Design review: a minibinder for a Flavobacteriaceae DUF922 domain-containing protein

Target sequence: MQKWSIILVFLLLLGSKEEEFIEWSEDRKLTWADFKGDPDYDTDAAATTASGISYKLSAGITGDKVNLKCEVKTYFYPQSSWYKKELSDSIVLSHEQLHFDITELHARKLRKRIEEGSFTADVKAEVRAIYAEVNDALRLKQRAYDNATDFSRDHPKQREWGILIKKELSEFENYQ

Starting binder: MKKLYVKNAFPKTDDGYELIIEEEVEAPYEEDENGIVRFEYKGRIIEVPSNKVDFLEREPIIF

Structure prediction before any mutation:
Amino acid sequence: MQKWSIILVFLLLLGSKEEEFIEWSEDRKLTWADFKGDPDYDTDAAATTASGISYKLSAGITGDKVNLKCEVKTYFYPQSSWYKKELSDSIVLSHEQLHFDITELHARKLRKRIEEGSFTADVKAEVRAIYAEVNDALRLKQRAYDNATDFSRDHPKQREWGILIKKELSEFENYQ
Amino acid sequence: MKKLYVKNAFPKTDDGYELIIEEEVEAPYEEDENGIVRFEYKGRIIEVPSNKVDFLEREPIIF
Repeated sequence: MQKWSIILVFLLLLGSKEEEFIEWSEDRKLTWADFKGDPDYDTDAAATTASGISYKLSAGITGDKVNLKCEVKTYFYPQSSWYKKELSDSIVLSHEQLHFDITELHARKLRKRIEEGSFTADVKAEVRAIYAEVNDALRLKQRAYDNATDFSRDHPKQREWGILIKKELSEFENYQ
Repeated sequence: MKKLYVKNAFPKTDDGYELIIEEEVEAPYEEDENGIVRFEYKGRIIEVPSNKVDFLEREPIIF
């Protein structure tokens, strides 16, 4: 009984820590049902979006030739994203969606850098370095977005950023 | 922590047990000069050729 109870608790914890994620696509917009994390009432934030760029690198070396395949995906993490129902509406949801869209924009920038790059036998470290640079740029853009829009409260700025990001995504259309 | 996707590998463990692995593994790993990747899986030390793994990075960012 005690042993089985411990195993069940660990399986539930591992299951809740299992990386459920939603891949970004033009046709799949977030809804509040996707935000499954426990709200943090120690902050004034109405909602948070956990999202990120993932890559899977296959690299082989045949003689002096580097064969590279790198698949880049943009994920939203439901279990790490939350909202406060009493503070959240469709404007806040659009703000969170744009956080996810900004992550996709940077995934497209990563795909472009990898496609255009030249790599050596040190390709794992080289791709990791590019990934770190892209993530640094992503963090800066996400912070600039929140600062400019006052976390969705500046409605004109929110609309401006929506237009800006849509335009930038279209400029990187070939890297989706 | 670095992750691997193991591609349908049939490794022989350090205790001689044979496994079938085709999944993500979140563990520290080492790669030697011969292209052998070494990591822990379900309490066992696994060694596979590097062509049996993909190297994953995933960094969630919260805003």

All structures and outcomes described here are computed predictions, not measurements.

1. The first trial makes the substitutions E18P, L56S and F63Q in the starting binder, our initial reference. Glu18 has no steady target contact, Leu56 rests on target Lys56, and Phe63 pairs its backbone with target Thr49 while touching His99, Arg139, Gln142 and Arg143. Should the binder carry all three, its predicted affinity falls. No reliable pose emerges. Proline may disturb the binder strand around position 18, though its effect is not isolated.

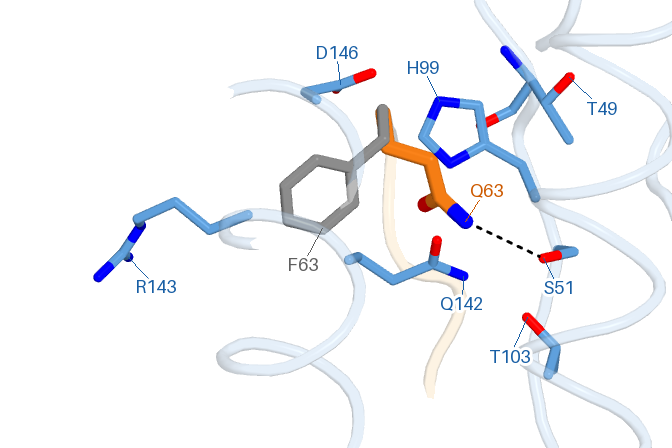
F63Q near target Thr49, His99 and Gln142, with the old side chain gray, the new one orange and target residues blue. Dashes in these pictures mark polar contacts in a single prediction; some don't hold up in repeat predictions, and the text doesn't count them.

2. Next come F55V, R58L and I61V. Phe55 lies against target Lys124, Arg58 against target Ser54 and Tyr77, and Ile61 against the target's helical Asn135, Leu138 and Arg139. The set is worth a look, because it impairs predicted binding. Backbone pairing survives, but Val61 keeps only Arg139 of those helical partners, and binder Glu31 loses its salt bridge to target Lys124. Valine may be too short at 61.

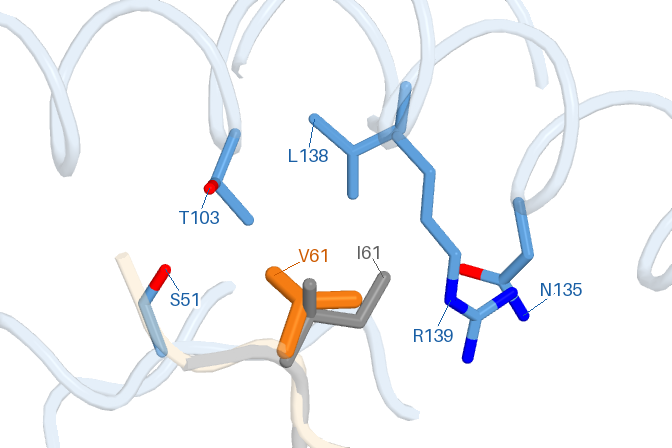
I61V beside target Asn135, Leu138 and Arg139.

3. E57S, R58M and E59F replace consecutive charged residues. Glu57 pairs with target Tyr55, packs on Tyr131 and forms a salt bridge with Arg128. Arg58 touches target Ser54 and Tyr77, while Glu59 bonds to target Tyr131, Asn135 and Arg139. Predicted binding suffers badly, and the binder cannot be placed with confidence. Removing two salt bridges at once is a plausible cause.

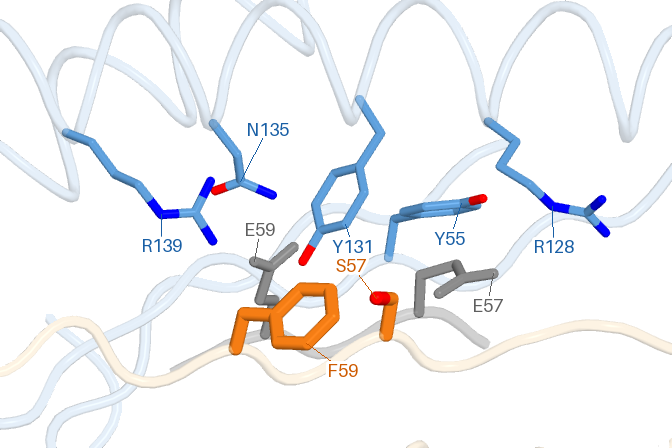
E57S and E59F with target Arg128, Tyr131 and Arg139.

4. This trial combines A9V, in a loop without steady target contact, with R58H and E59N. Arg58 lies on target Ser54 and Tyr77, and Glu59 reaches target Asn135 and Arg139. Computed binding strength seems far lower than for the reference, with no dependable pose. Both new interface side chains are shorter and may fall short of their partners.

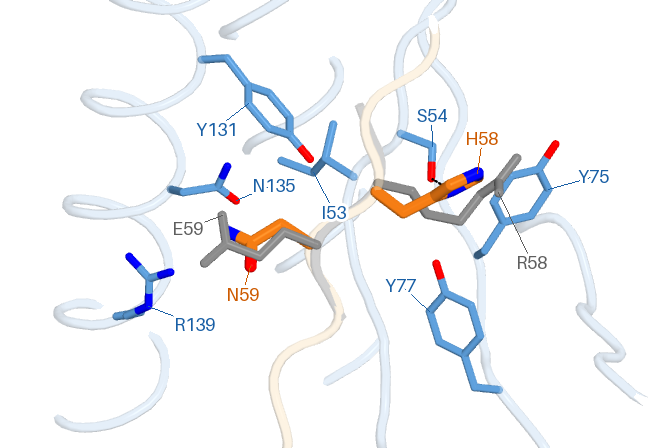
E59N and R58H among target Ser54, Tyr77, Asn135 and Arg139.

5. E57I, R58L and I61A alter the residues facing target Arg128, Tyr77 and Leu138, respectively. Should the binder carry these substitutions, its modelled affinity drops sharply. The pose is uncertain. Isoleucine cannot form a salt bridge and alanine offers little packing surface, so two anchors probably weaken together.

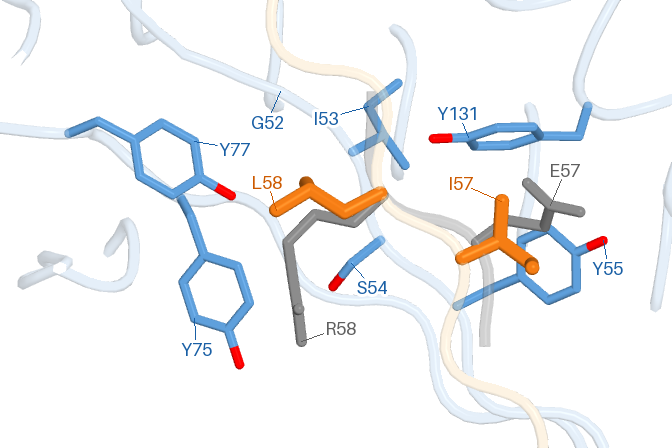
E57I and R58L near target Ser54, Tyr55, Tyr77 and Tyr131.

6. Here the substitutions are D54N, L56F and F63L. Asp54 hydrogen-bonds to target Ser58, both Asp54 and Leu56 touch target Lys56, and Phe63 spans target His99, Arg139, Gln142 and Arg143. The combination merits a look, as it weakens predicted binding. The pose shifts, Asn54 lacks the hydrogen bond, and Leu63 loses both arginines. The larger Phe56 finds no new partner to compensate.

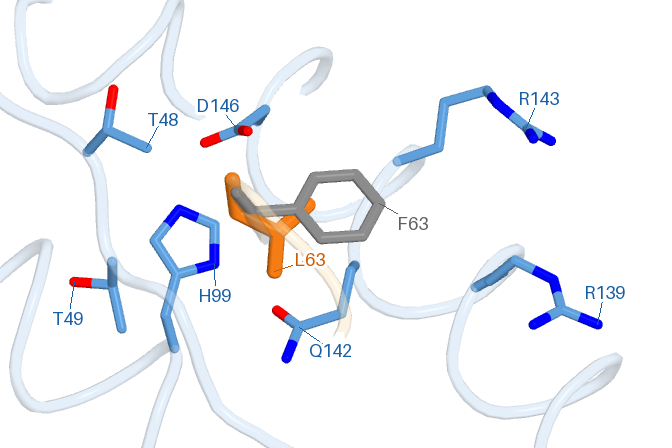
F63L with target His99, Arg139, Gln142 and Arg143.

7. E31Y, E57K and R58K change the salt-bridge partners of target Lys124 and Arg128, along with the residue on target Ser54 and Tyr77. On the matter of these three, predicted binding suffers greatly. No trustworthy pose remains. Lys57 would bring positive charge toward target Arg128, likely turning attraction into repulsion.

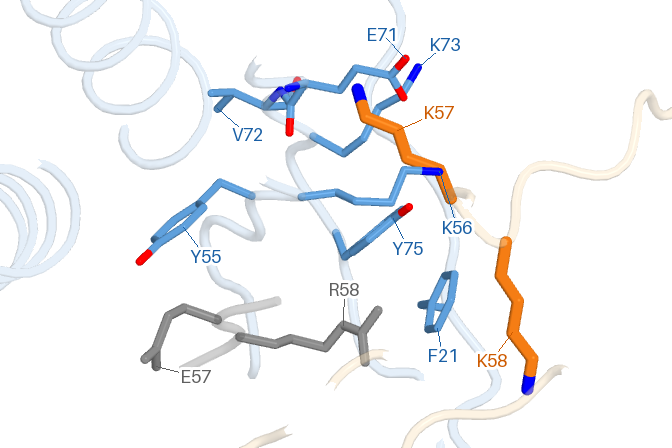
E57K and R58K laid onto the earlier design's pose, with target Tyr55, Lys56 and Tyr75.

8. The next trial joins K2R, K3Y and F55W. Lys2 sits near the like charge of target Arg128, Lys3 has no steady contact, and Phe55 packs on target Lys124. Predicted binding strength seems level with the reference. Arg2 now touches target Arg128 but remains positive, Tyr3 stays clear, and Trp55 repeats the old contacts. Position 55 appears to have room for a larger ring.

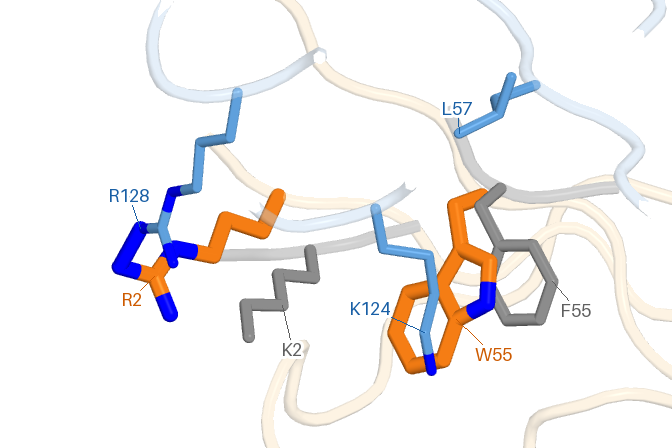
F55W and K2R beside target Leu57, Lys124 and Arg128.

9. L56Y, E57L and F63I act on the contacts with target Lys56, the salt bridge to target Arg128 and the packing around target His99. Should the binder carry this set, its affinity is expected to fall steeply. The model finds no convincing pose. Loss of Glu57 is the leading suspect, since it is shared with other large declines.

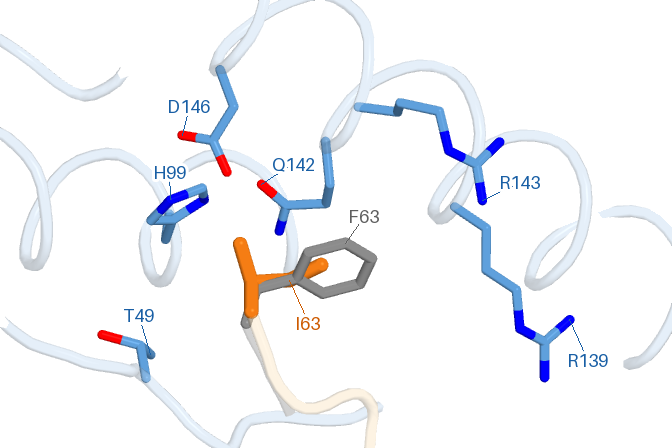
F63I near target Thr49, His99 and Gln142.

10. E26N changes a residue without steady contact, while F55W and F63Y enlarge the rings on target Lys124 and His99. The trio is worth noting, because it leaves predicted binding about where it was. Asn26 only grazes target Glu18, and Trp55 again keeps its contacts. Tyr63 holds target Thr49, His99 and Gln142 but loses Arg139 and Arg143, suggesting that it can do without them.

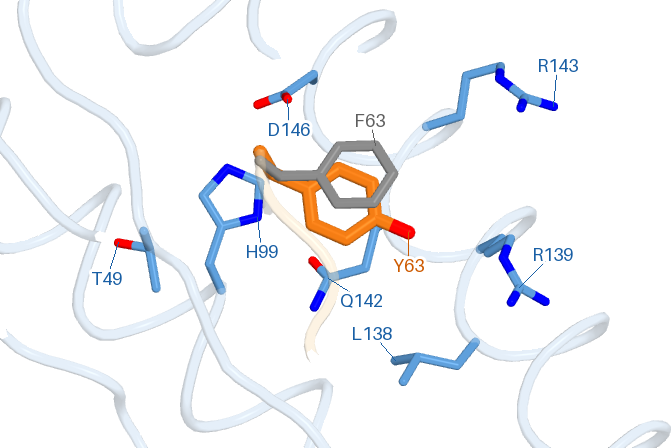
F63Y with target His99, Arg139, Gln142 and Arg143.

11. L56I, R58K and I61Y replace the residues on target Lys56, on Ser54 and Tyr77, and on Asn135, Leu138 and Arg139. With these substitutions, modelled binding suffers. Ile56 keeps its contact, but Lys58 only brushes the target and Tyr61 misses target Leu138. Binder Glu59 also loses its salt bridge, so the ring at 61 may be unsettling the area around target Arg139.

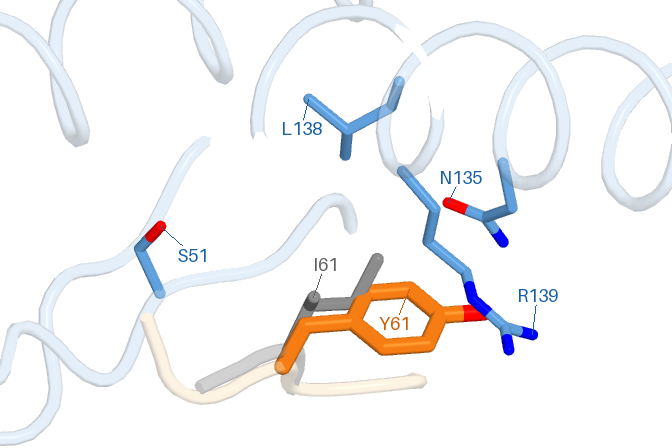
I61Y beside target Asn135, Leu138 and Arg139.

12. K2V accompanies L56S and F63Q. Lys2 lies near target Arg128, Leu56 on target Lys56, and Phe63 against target His99, Arg139, Gln142 and Arg143. Predicted binding strength seems higher than for the reference, and this variant takes its place. Ser56 still touches target Lys56, and Gln63 keeps target Thr49, His99 and Gln142. Binder Tyr29 now engages target Lys124 as the Glu31 salt bridge disappears. Val2 plausibly relieves repulsion with target Arg128. Trial 1 differs only in having E18P instead of K2V, so the contrast reflects harm from proline, help from valine, or both.

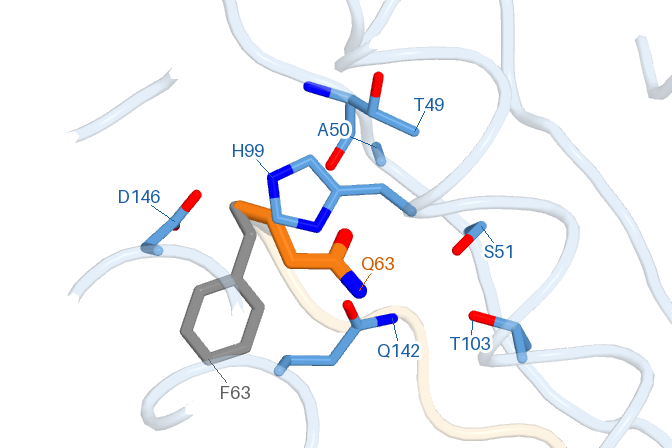
F63Q with target Thr49, Ser51, His99 and Gln142.

13. E57L, E59T and Q63L replace the acids paired with target Arg128 and Arg139, and the glutamine on target His99 and Gln142. Should the binder carry them, its computed affinity falls far below the new reference. No pose is dependable. As in trial 3, both salt bridges are given up together, which may explain the decline.

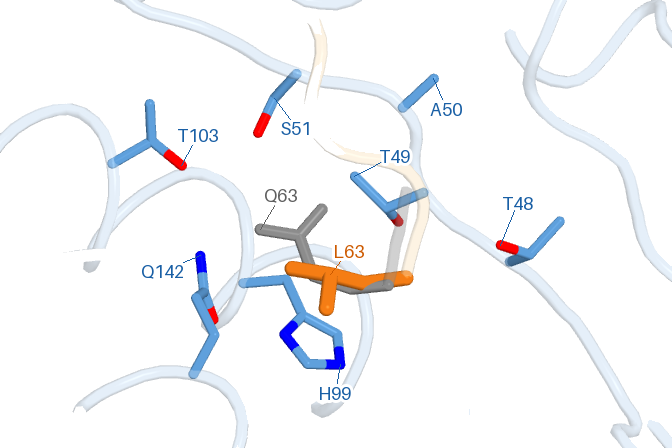
Q63L near target Thr49, His99 and Gln142.

14. The following set is F55V, I61Y and Q63H. Phe55 now packs on target Tyr55, Leu57, Lys124 and Arg128, Ile61 on target Leu138 and Arg139, and Gln63 on target His99 and Gln142. It deserves a look, because it severely impairs predicted binding. His63 adds hydrogen bonds to target Ser51 and Gln142, but Val55 packs only on target Lys124 and Tyr61 again misses target Leu138. Lost packing probably outweighs the added bonds.

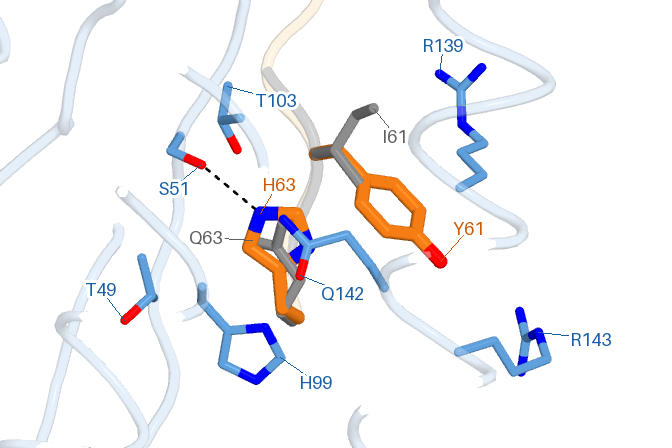
Q63H and I61Y among target Ser51, His99, Arg139 and Gln142.

15. E24M, Y29F and P60H all fall in binder loops. Glu24 has no steady contact, Tyr29 hydrogen-bonds to and packs on target Lys124, and Pro60 rests on target Tyr77. As for these substitutions, predicted binding suffers heavily, and the pose is unresolved. Losing the tyrosine hydroxyl could matter, as could losing proline's rigidity between the two target-facing strands.

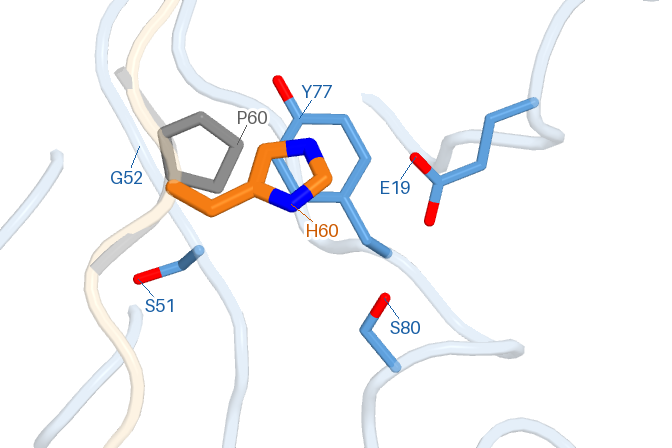
P60H near target Gly52 and Tyr77.

16. This trial tests V2I, F55I and Q63F. Val2 grazes target Arg128, Phe55 sits among target Tyr55, Leu57, Lys124 and Arg128, and Gln63 touches target His99 and Gln142. Modelled binding strength seems lower than for the reference. Yet Ile2 packs on target Arg128, Ile55 keeps every partner and Phe63 regains target Arg139 and Arg143. Apart from a lost hydrogen bond between binder Ser50 and target Lys124, the contacts offer no explanation.

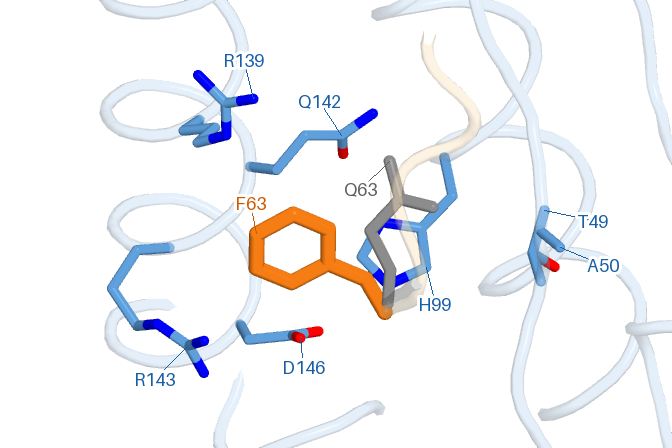
Q63F with target His99, Arg139, Gln142 and Arg143.

17. P11A, F55I and E59M come next. Pro11 has no steady contact, Phe55 packs between the target's strand and helix, and Glu59 engages target Tyr131, Asn135 and Arg139. Should the binder carry these three, its predicted affinity rises, and the variant becomes the reference. Ala11 stays clear of the target, and Ile55 preserves the old contacts. Met59 gives up the salt bridge and packs on target Tyr131 and Asn135, suggesting that a long, flexible side chain can serve without charge. No single substitution can be credited.

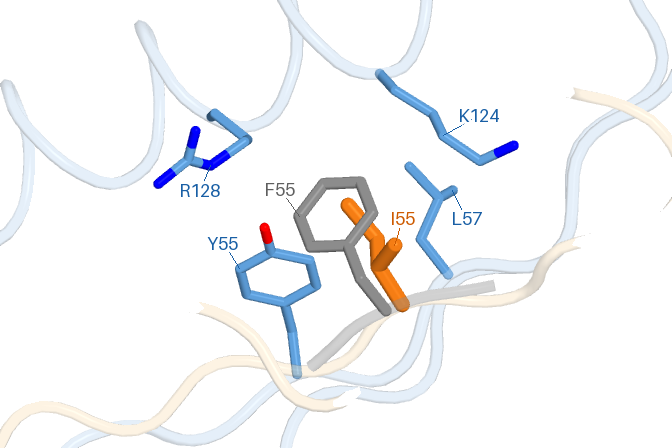
F55I among target Tyr55, Leu57, Lys124 and Arg128.

18. Y29F, D54N and R58I change the residues on target Lys124 and Arg128, on target Ser58, and on target Ser54, respectively. The set is worth examining, because it greatly impairs computed binding. Phe29 loses steady contact, Asn54 again lacks the bond to target Ser58, and binder Ser50 loses its bond to target Lys124. Ile58 spreads over target Gly52, Ile53, Ser54 and Tyr77, but that packing apparently cannot offset the losses.

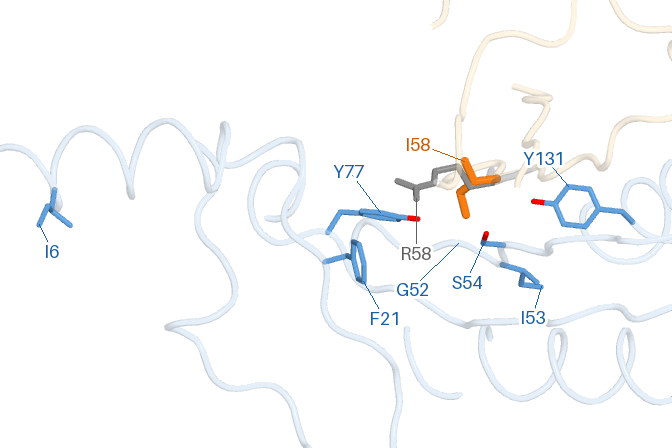
R58I beside target Gly52, Ile53, Ser54 and Tyr77.

19. V53E, E57Y and M59F affect a residue whose backbone bonds to target Lys124, the salt bridge to target Arg128, and the packing on target Tyr131 and Asn135. On the matter of this set, predicted binding suffers severely, with no reliable pose. The salt bridge cannot form, and two new rings may crowd target Tyr131.

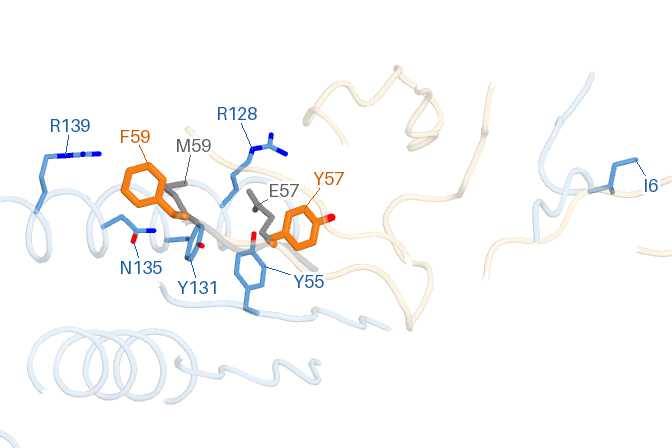
E57Y and M59F near target Arg128, Tyr131 and Asn135.

The best design comes from trial 17 and carries K2V, P11A, F55I, L56S, E59M and F63Q. It is predicted to bind far better than the starting binder, with a confidently modelled interface.

Final binder: MVKLYVKNAFAKTDDGYELIIEEEVEAPYEEDENGIVRFEYKGRIIEVPSNKVDISERMPIIQ

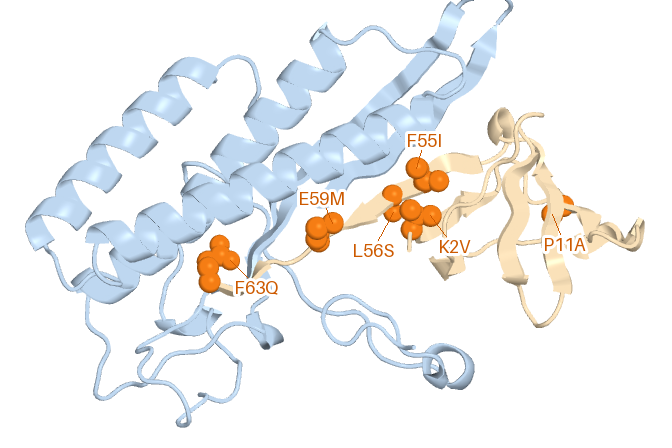
The final complex, with the target pale blue, the binder pale orange and side chains that differ from the start as orange spheres.

The predictions favor a binder that extends the target's sheet, pairing the backbones of positions 55, 57, 61 and 63 with target Leu57, Tyr55, Ser51 and Thr49, while its side chains reach the neighboring helices. Because substitutions always come in groups, the preferences at each position are inferences.

Glutamate at 57, opposite target Arg128, has the strongest support, as every variant replacing it loses a reliable pose. Position 55 favors a hydrophobic residue near target Lys124, with isoleucine, phenylalanine and tryptophan faring better than valine. Position 61 favors isoleucine against target Leu138 and Arg139. Methionine or glutamate suits 59 beside target Tyr131, glutamine suits 63 beside target His99 and Gln142, and serine suffices at 56. A neutral valine at 2 appears preferable to a positive charge near target Arg128.

The predictions also favor keeping binder Tyr29, Asp54, Arg58 and Pro60. They argue against shrinking Ile61 or replacing it with tyrosine, against phenylalanine at 59, and against assuming that extra contacts will raise predicted affinity.